# Tuning an antibody against an NAD(P)-dependent oxidoreductase

The target is an NAD(P)-dependent oxidoreductase from Actinomycetes, possibly a single domain: MRGADMSEHVSAPGGVVRRVGFIGLGSQGGPMARRIAESGFPTTLWARRPAAVEPFADTPAAVAASPAELGAACDLVCVCVVDDAGVEEVVGGVLPEMAEGGIIAVHSTVHPDTCRRLAERAAARGVDLVDAPVSGGERPRCAGACW

The starting antibody Fv, numbered sequentially along each chain: VH: EVQLQESGPSLVKPSQTLSLTCSVTGDSIEYDAWSWIRKFPGNKLEYMGYIYYEEYTYYHPSLKSRISITRDTSKNQYYLQLNSVTTEDTATYYCARSIMDYWGQGTSVTVSS VL: DIVLTQSPATLSVTPGDSVSLSCRASQSVSFQLHWYQQKSHESPRLLIKYADRLESGIPSRFSGSGSGTDFTLSINSVETEDFGMYFCQQSNKGRYTFGGGTKLEIK

In silico complex, binder last:
Amino acid sequence: MRGADMSEHVSAPGGVVRRVGFIGLGSQGGPMARRIAESGFPTTLWARRPAAVEPFADTPAAVAASPAELGAACDLVCVCVVDDAGVEEVVGGVLPEMAEGGIIAVHSTVHPDTCRRLAERAAARGVDLVDAPVSGGERPRCAGACW
Amino acid sequence: EVQLQESGPSLVKPSQTLSLTCSVTGDSIEYDAWSWIRKFPGNKLEYMGYIYYEEYTYYHPSLKSRISITRDTSKNQYYLQLNSVTTEDTATYYCARSIMDYWGQGTSVTVSS
Amino acid sequence: DIVLTQSPATLSVTPGDSVSLSCRASQSVSFQLHWYQQKSHESPRLLIKYADRLESGIPSRFSGSGSGTDFTLSINSVETEDFGMYFCQQSNKGRYTFGGGTKLEIK
């Protein structure tokens, strides 16, 4: 699967991905989450600190009480948290509740071994986990070239 | 698999505090949200609140002045306290996991003198 | 505060009939709408989560649809074990409320 391009043709309604989750609303994740929440996709947010979702009250986004609830709600889950341990904790909560065919996009910089282990766990559940590190510029990378 | 069990008094006097315990087996309460719900006579359900990771809580606004939800992860239990009860608090009380896929059996509580 | 209005309040049917139960929200809850069944002397049982996702272990005769403010639970060919109360519940923005319920009873 090649995301790239690119393939950043997230369409509004009618695409394979209908419902988008975003976890991690810090300095890097917040702007990405806002763009998605304003894009026309039904969007669900979660952050470790509930106060981090308050600025999104001016968007249509829903808020989940936990990573598990967000995983159960969404077809694509974007993760942008600080470190490998945080990524593992969040993915561990999301993954058991995701439907087969779901996608987890990890936007955090993590060790390749961590990404590999998580991708194997996701695949066992029929979920694709892809590494999509944040790079400079504004362009969204959820469907990046390296799918 | 995951099981929840409510326990506590079945009769509480008006103006007292109702205290209930939810005991959970088959899952750790440490990393998810855990809820209390009640069902009134007449089959009306009310969502009361939850406690979440790092002990953040949400309470229904109508109960916020009288409700407290706490947990003890070493016992894998979480608790409901409802202060200053009246006969209108007579209900069956349930505990449930946050996405409410697992519910306890429910415990009937009557508030009466 | 988001009010969920369920209709009809009571639905009387014969086993084998197909039925639809309605839940209407006072403001949009997006897809954050869930359906539960509660039989006499039992705890509620999750049937449908997030408008249209069937919970594991629930018979495929149950299905859900809708978004925003209007939601439907459908039961294709009602079986005798399906009689009881049905509740919708919304979880939008962490504010959880239940509908008033629909009683499904034998005609």
């Amino acid at each position: 699967m090649r995301g790239a391009d690119m393939s950043e043709h997230v369409s509004a309604p009618g695409g394979v991905v209908r419902r988008v989750g975003f976890i991690g609303l810090g300095s890097q994740g917040g702007p990405m989450a806002r763009r998605i929440a304003e894009s026309g996709f039904p969007t669900t947010l979660w952050a470790r600190r509930p106060a981090a979702v308050e600025p999104f009250a001016d968007t249509p986004a829903a808020v989940a009480a936990s990573p598990a609830e967000l995983g159960a709600a969404c077809d694509l889950v974007c993760v942008c948290v600080v470190d490998d341990a945080g990524v593992e904790e969040v993915v561990g909560g999301v993954l058991p509740e995701m439907a087969e065919g779901g996608i987890i996009a990890v936007h955090s910089t993590v060790h390749p071994d961590t990404c590999r282990r998580l991708a194997e766990r996701a695949a066992a559940r029929g979920v694709d986990l892809v590494d999509a590190p944040v790079s400079g510029g504004e362009r969204p990378r959820c469907a990046g070239a390296c799918w | 698999e995951v099981q929840l069990q409510e326990s506590g008094p079945s009769l509480v006097k008006p103006s007292q505090t109702l205290s209930l315990t939810c005991s959970v087996t088959g899952d750790s309460i440490e990393y998810d949200a855990w809820s209390w719900i009640r069902k009134f006579p007449g089959n009306k359900l009310e969502y009361m609140g939850y406690i979440y990771y790092e002990e953040y809580t949400y309470y229904h606004p109508s109960l916020k002045s009288r409700i407290s939800i706490t947990r003890d992860t070493s016992k894998n239990q979480y608790y409901l306290q409802l202060n200053s009860v009246t006969t209108e608090d007579t209900a069956t009380y349930y505990c449930a996991r946050s996405i409410m896929d697992y519910w306890g059996q429910g415990t009937s509580v009557t508030v009466s003198s | 505060d988001i009010v969920l209005t369920q209709s009809p309040a009571t639905l009387s049917v014969t086993p084998g009939d197909s039925v639809s139960l309605s839940c209407r929200a006072s403001q949009s809850v997006s897809f954050q709408l869930h359906w539960y069944q509660q039989k006499s002397h039992e705890s509620p049982r999750l049937l449908i989560k997030y408008a249209d996702r069937l919970e594991s272990g629930i018979p495929s005769r149950f299905s859900g649809s809708g978004s925003g403010t209007d939601f439907t639970l459908s039961i294709n060919s009602v079986e005798t074990e399906d009689f009881g109360m049905y509740f919708c519940q919304q979880s939008n923005k962490g504010r959880y409320t239940f509908g008033g319920g629909t009683k499904l009873e034998i005609k």

All structures and binding outcomes here are computer predictions, not measurements.

## CDR-H2 and the light-chain rim

The first mutant, heavy-chain Y52F + light-chain Y50F, performs about like the starting design in silico. Removing the hydroxyls costs heavy-chain residue 52 its hydrogen bond to target Trp46, and light-chain residue 50 its bond to the target's Glu69 backbone. Both rings keep their packing, which suggests that the hydroxyls add little.

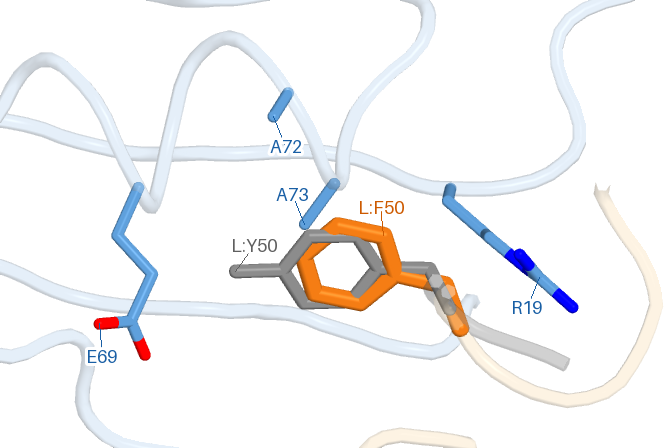
Light-chain Y50F beside target Arg19, Glu69, Ala72 and Ala73, with the old side chain gray, the new one orange and target residues blue. In every panel, a dashed line is a polar contact in that particular model; only those that persist from model to model count as bonds in the text.

Heavy-chain Y52H + R97D is predicted to weaken binding. His52 still meets target Trp46 but gives up packing against Ser66 and Pro67. Asp97 loses arginine's salt bridge to target Glu97 and brings a like charge to that area. Either substitution could be responsible.

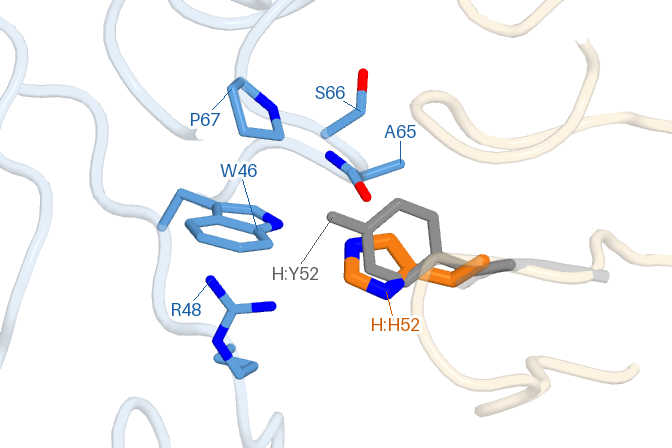
Heavy-chain Y52H with target Trp46, Ala65, Ser66 and Pro67.

With heavy-chain Y56N + light-chain F31I, predicted binding holds steady. Asn56 lets go of target Pro50, while Ile31 stays against target Arg19 and Ala73 but misses Pro42. Neither aromatic ring seems essential.

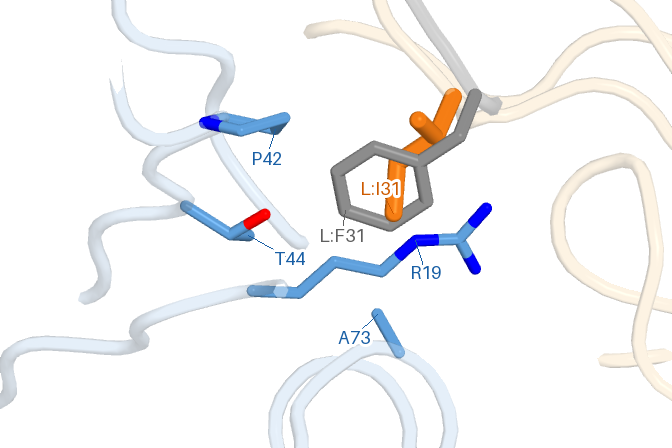
Light-chain F31I with target Arg19, Pro42 and Ala73.

Light-chain S30R is far less likely to bind, by the model. The serine only grazes target Pro42, and the mutant cannot be placed reliably on the target. A long, charged side chain may fit this edge poorly, but there are no new contacts to confirm it.

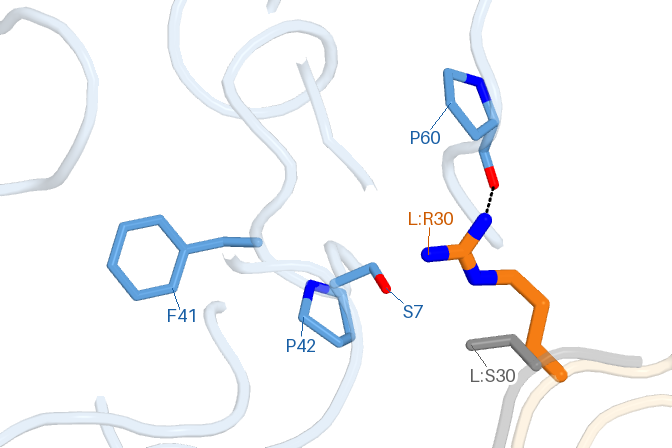
Light-chain S30R with target Phe41, Pro42 and Pro60.

Heavy-chain E54D + light-chain K49N makes little difference in silico. The shorter Asp54 no longer reaches target Arg48, and framework position 49 has no lasting contact before or after. The Arg48 contact looks dispensable.

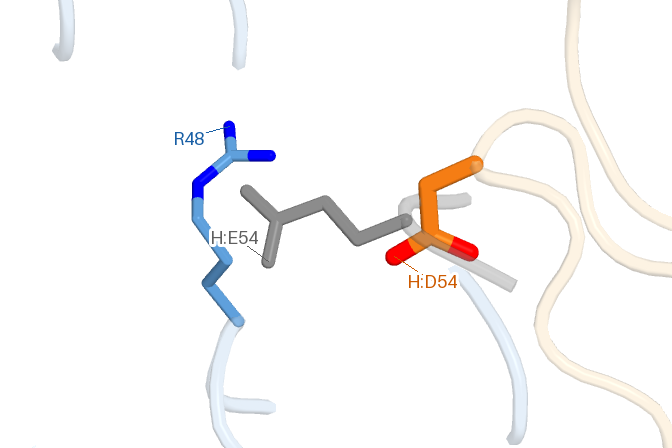
Heavy-chain E54D with target Arg48.

Light-chain Y50K + S91R is expected to hurt badly. Tyr50 had covered target Ala72 and Ala73, while Ser91 brushed Val63 and Glu69. The mutant's placement is uncertain, so the cause is too. Lysine may suit the alanine patch poorly, or arginine may crowd the space that held serine.

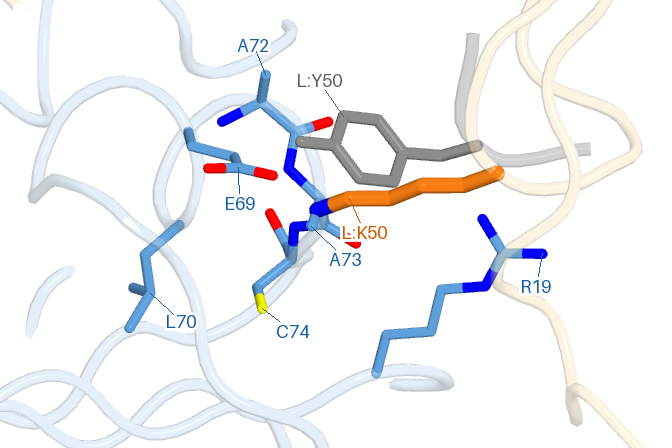
Light-chain Y50K, laid onto the earlier design's pose, with target Arg19, Glu69, Ala72 and Ala73.

Light-chain R53W leaves predicted binding about level. Arginine formed a salt bridge with target Asp75 and a hydrogen bond to the Ala72 backbone, but sat near the like-charged Arg19. Tryptophan instead rests against Arg19, Ala73 and Cys74, and the gains and losses may cancel. The starting design remains the running best.

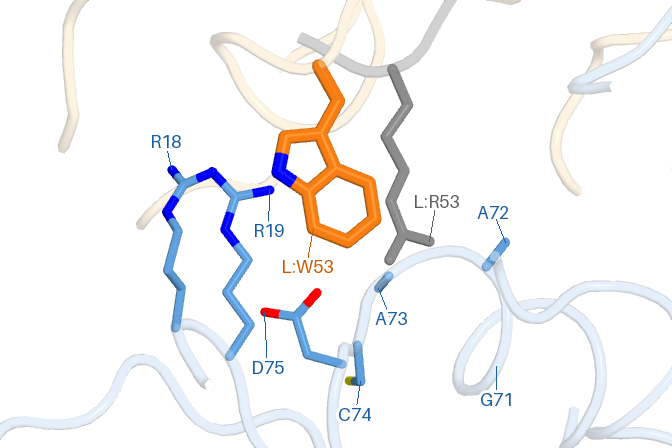
Light-chain R53W with target Arg19, Ala72, Ala73, Cys74 and Asp75.

## Around target Glu89 and Trp46

Heavy-chain Y53R outperforms the starting design in silico and becomes the running best. Tyrosine's hydrogen bond to target Glu89 turns into a salt bridge, and heavy-chain Tyr56 gains contact with target Arg48. The substitution stands alone, so it earns the credit, probably because a flexible positive side chain complements the carboxylate better than a hydroxyl does.

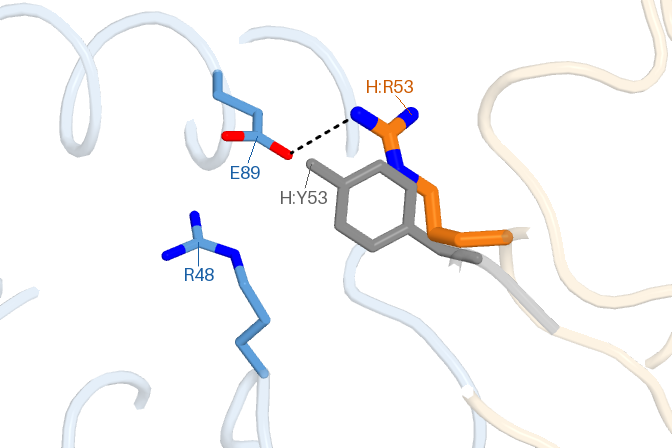
Heavy-chain Y53R with target Arg48 and Glu89.

Next door, heavy-chain Y52E underperforms that running best in silico. Tyrosine lay against target Trp46, Ser66 and Pro67, whereas glutamate only skims Pro50 and Ala65. Heavy-chain Arg53 also loses its bridge to Glu89. Alongside the phenylalanine and histidine mutants, this suggests that position 52 needs a broad, largely nonpolar ring.

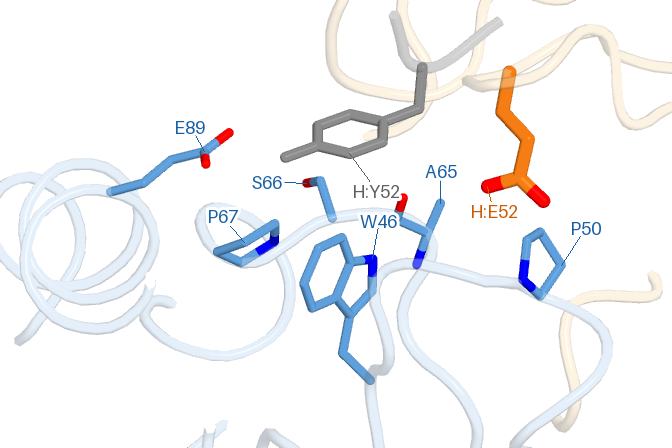
Heavy-chain Y52E with target Trp46, Pro50, Ala65, Ser66, Pro67 and Glu89.

## The alanine-rich surface and the loops around it

Light-chain Q32M + Y50M is predicted to strengthen binding, and both substitutions are carried forward. Met32 trades a hydrogen bond to target Thr44 for wider packing across Thr44, Ala62, Ala64 and Glu69. Met50 drops the bond to the Glu69 backbone but still covers Ala72 and Ala73 and keeps the backbone hydrogen bond with Arg19.

Nearby, light-chain Ser91 now bonds to target Glu69, and light-chain Asn92 and Lys93 to the target's Val63 backbone. Flexible nonpolar side chains plausibly suit this surface and let CDR-L3 settle, although the two methionines' contributions cannot be separated.

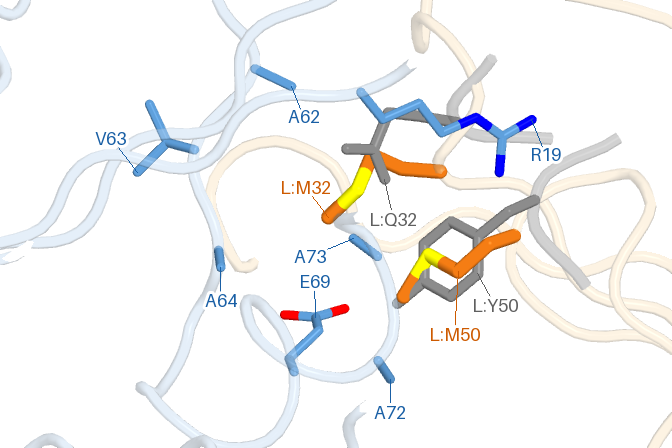
Light-chain Q32M + Y50M with target Arg19, Ala62, Ala64, Glu69, Ala72 and Ala73.

Light-chain G94L + Y96I falls far behind the new running best in silico. Leu94 adds packing against target Pro50 and Val63, but Ile96 loses tyrosine's hold on target Ala65 and Glu69. Heavy-chain Tyr56 also comes away from target Arg48 and Pro50, so the leucine may be displacing a neighbour.

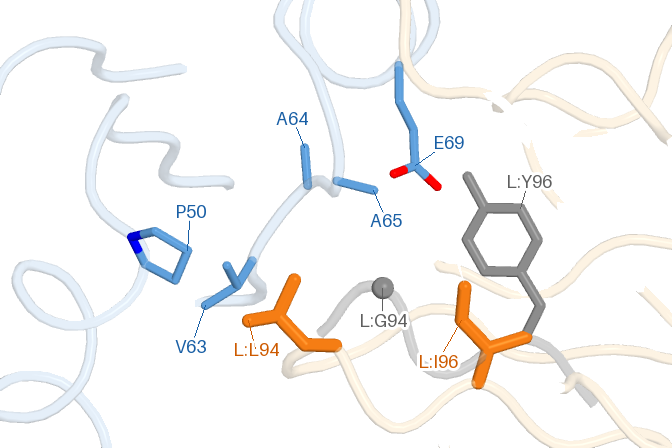
Light-chain G94L + Y96I with target Pro50, Val63, Ala65 and Glu69.

Light-chain N92I + G94L is also predicted to weaken binding sharply. Ile92 still touches target Ala62 but lacks the hydrogen bond to the Val63 backbone. Leu94 makes only glancing contact, as glycine did, and light-chain Met32 loses target Ala64 and Glu69. Leucine is common to both mutants, which casts suspicion on it without isolating it.

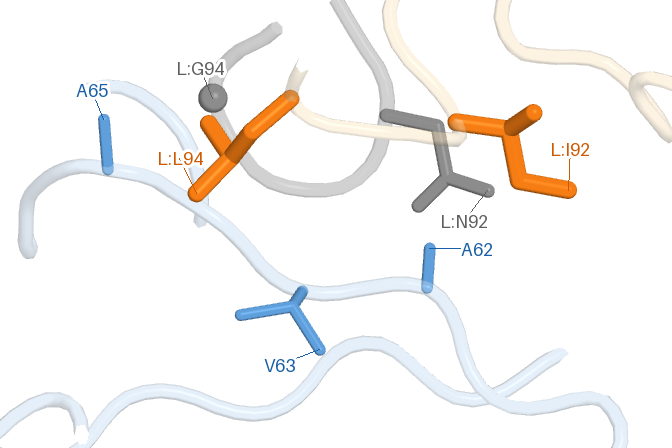
Light-chain N92I + G94L with target Ala62, Val63 and Ala65.

Heavy-chain R53N + Y56R roughly matches the running best in silico and is not kept. Asn53 gives up the salt bridge to target Glu89 but also ends a like-charge encounter with Arg48. Arg56 lies against target Trp46 and Pro50 and bonds to the Ala65 backbone, while heavy-chain Tyr52 bonds to Glu89. These gains may offset the lost bridge.

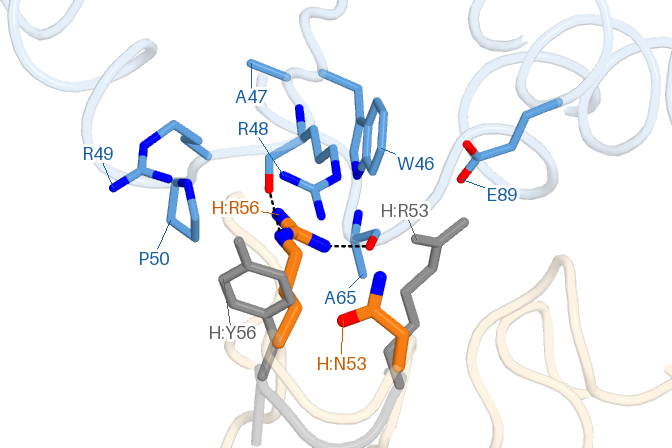
Heavy-chain R53N + Y56R with target Trp46, Arg48, Pro50, Ala65 and Glu89.

By the model, heavy-chain Y50V + light-chain R53H is much less likely to bind. Tyr50 had rested on target Ala65, and Arg53 had bonded to the target's Ala72 backbone. No dependable arrangement emerges for the mutant. The earlier tolerance of tryptophan at light-chain 53 hints that losing the heavy-chain ring matters more, though histidine could behave differently.

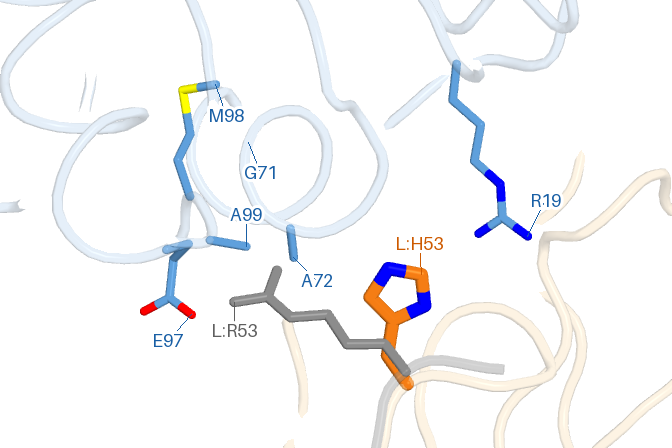
Light-chain R53H with target Arg19, Ala72 and Glu97.

## CDR-H3, CDR-L3 and CDR-L1

Heavy-chain S98H + light-chain G94N is expected to hurt. His98 presses against target Ala65 and Glu69, where serine only brushed Ser66, and Asn94 makes slight contact. Meanwhile, light-chain Asn92 and Lys93 lose their hydrogen bonds to the target's Val63 backbone. Added bulk may push the loop out of position, or CDR-L3 may need a backbone shape that glycine adopts most easily.

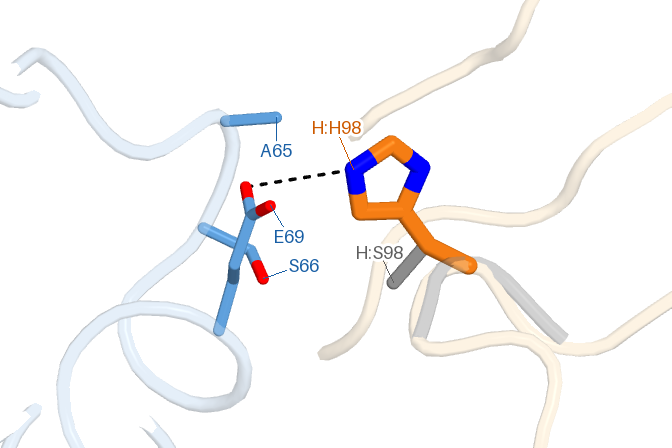
Heavy-chain S98H with target Ala65, Ser66 and Glu69.

Light-chain K93Y + Y96F outperforms the running best in silico and replaces it. Tyr93 keeps lysine's packing and backbone-to-backbone hydrogen bond with target Val63. Phe96 stays on target Ala65 but loses the bond to Glu69. These contacts do not explain the gain or assign it to either substitution. They do suggest that the ring at 96 matters more than its hydroxyl.

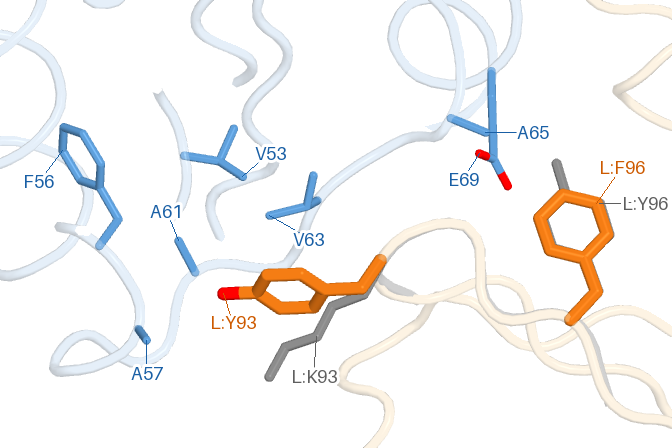
Light-chain K93Y + Y96F with target Val63, Ala65 and Glu69.

Heavy-chain S98Y + light-chain F31E is predicted to weaken binding greatly. Ser98 had been hydrogen bonded to target Ser66, and Phe31 had covered target Arg19, Pro42 and Ala73. The model cannot settle on a position for this mutant. Tyrosine may be too large at 98, or glutamate may fail to supply the nonpolar surface that phenylalanine and isoleucine offer at 31.

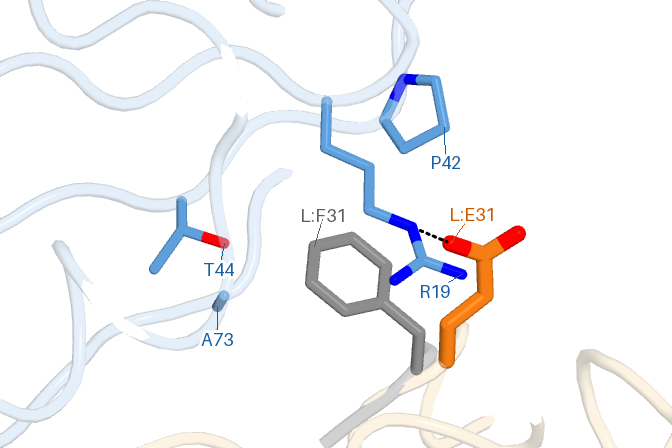
Light-chain F31E with target Arg19, Pro42 and Ala73.

## What this target asks of a binder

The best design overall carries heavy-chain Y53R and light-chain Q32M + Y50M + K93Y + Y96F. It far outperforms the starting design in silico, and its interface is modelled with confidence.

Its sequence is: VH: EVQLQESGPSLVKPSQTLSLTCSVTGDSIEYDAWSWIRKFPGNKLEYMGYIYREEYTYYHPSLKSRISITRDTSKNQYYLQLNSVTTEDTATYYCARSIMDYWGQGTSVTVSS VL: DIVLTQSPATLSVTPGDSVSLSCRASQSVSFMLHWYQQKSHESPRLLIKMADRLESGIPSRFSGSGSGTDFTLSINSVETEDFGMYFCQQSNYGRFTFGGGTKLEIK

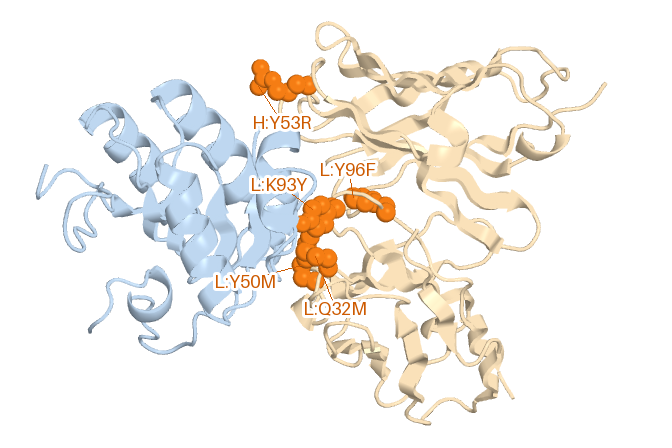
The final complex, with the target pale blue, the binder pale orange and side chains that differ from the start as orange spheres.

The predictions favor nonpolar cover for the target's alanine-rich stretch from Ala62 to Ala73. The light chain supplies it through methionines at 32 and 50, phenylalanine or isoleucine at 31, and a ring at 96. On the heavy chain, Tyr50 rests on target Ala65, and tyrosine or phenylalanine at 52 covers target Trp46 and Pro67.

They also favor positive partners for the target's glutamates. Heavy-chain Arg53 pairs with target Glu89 and heavy-chain Arg97 with target Glu97, though only the former was tested alone. The target's Val63 backbone is held by light-chain Asn92 and the main chain of residue 93, where tyrosine belongs to the best design. Heavy-chain 54 and 56 appear more forgiving, and light-chain 53 accepts tryptophan.

The clearest things to avoid are arginine at light-chain 30 and glutamate at heavy-chain 52, each predicted to weaken binding by itself. Paired substitutions argue more tentatively against charge at light-chain 31 and 50, and against enlarging light-chain Ser91, light-chain Gly94 or heavy-chain Ser98. At those small residues, the predictions favor leaving room over adding contacts.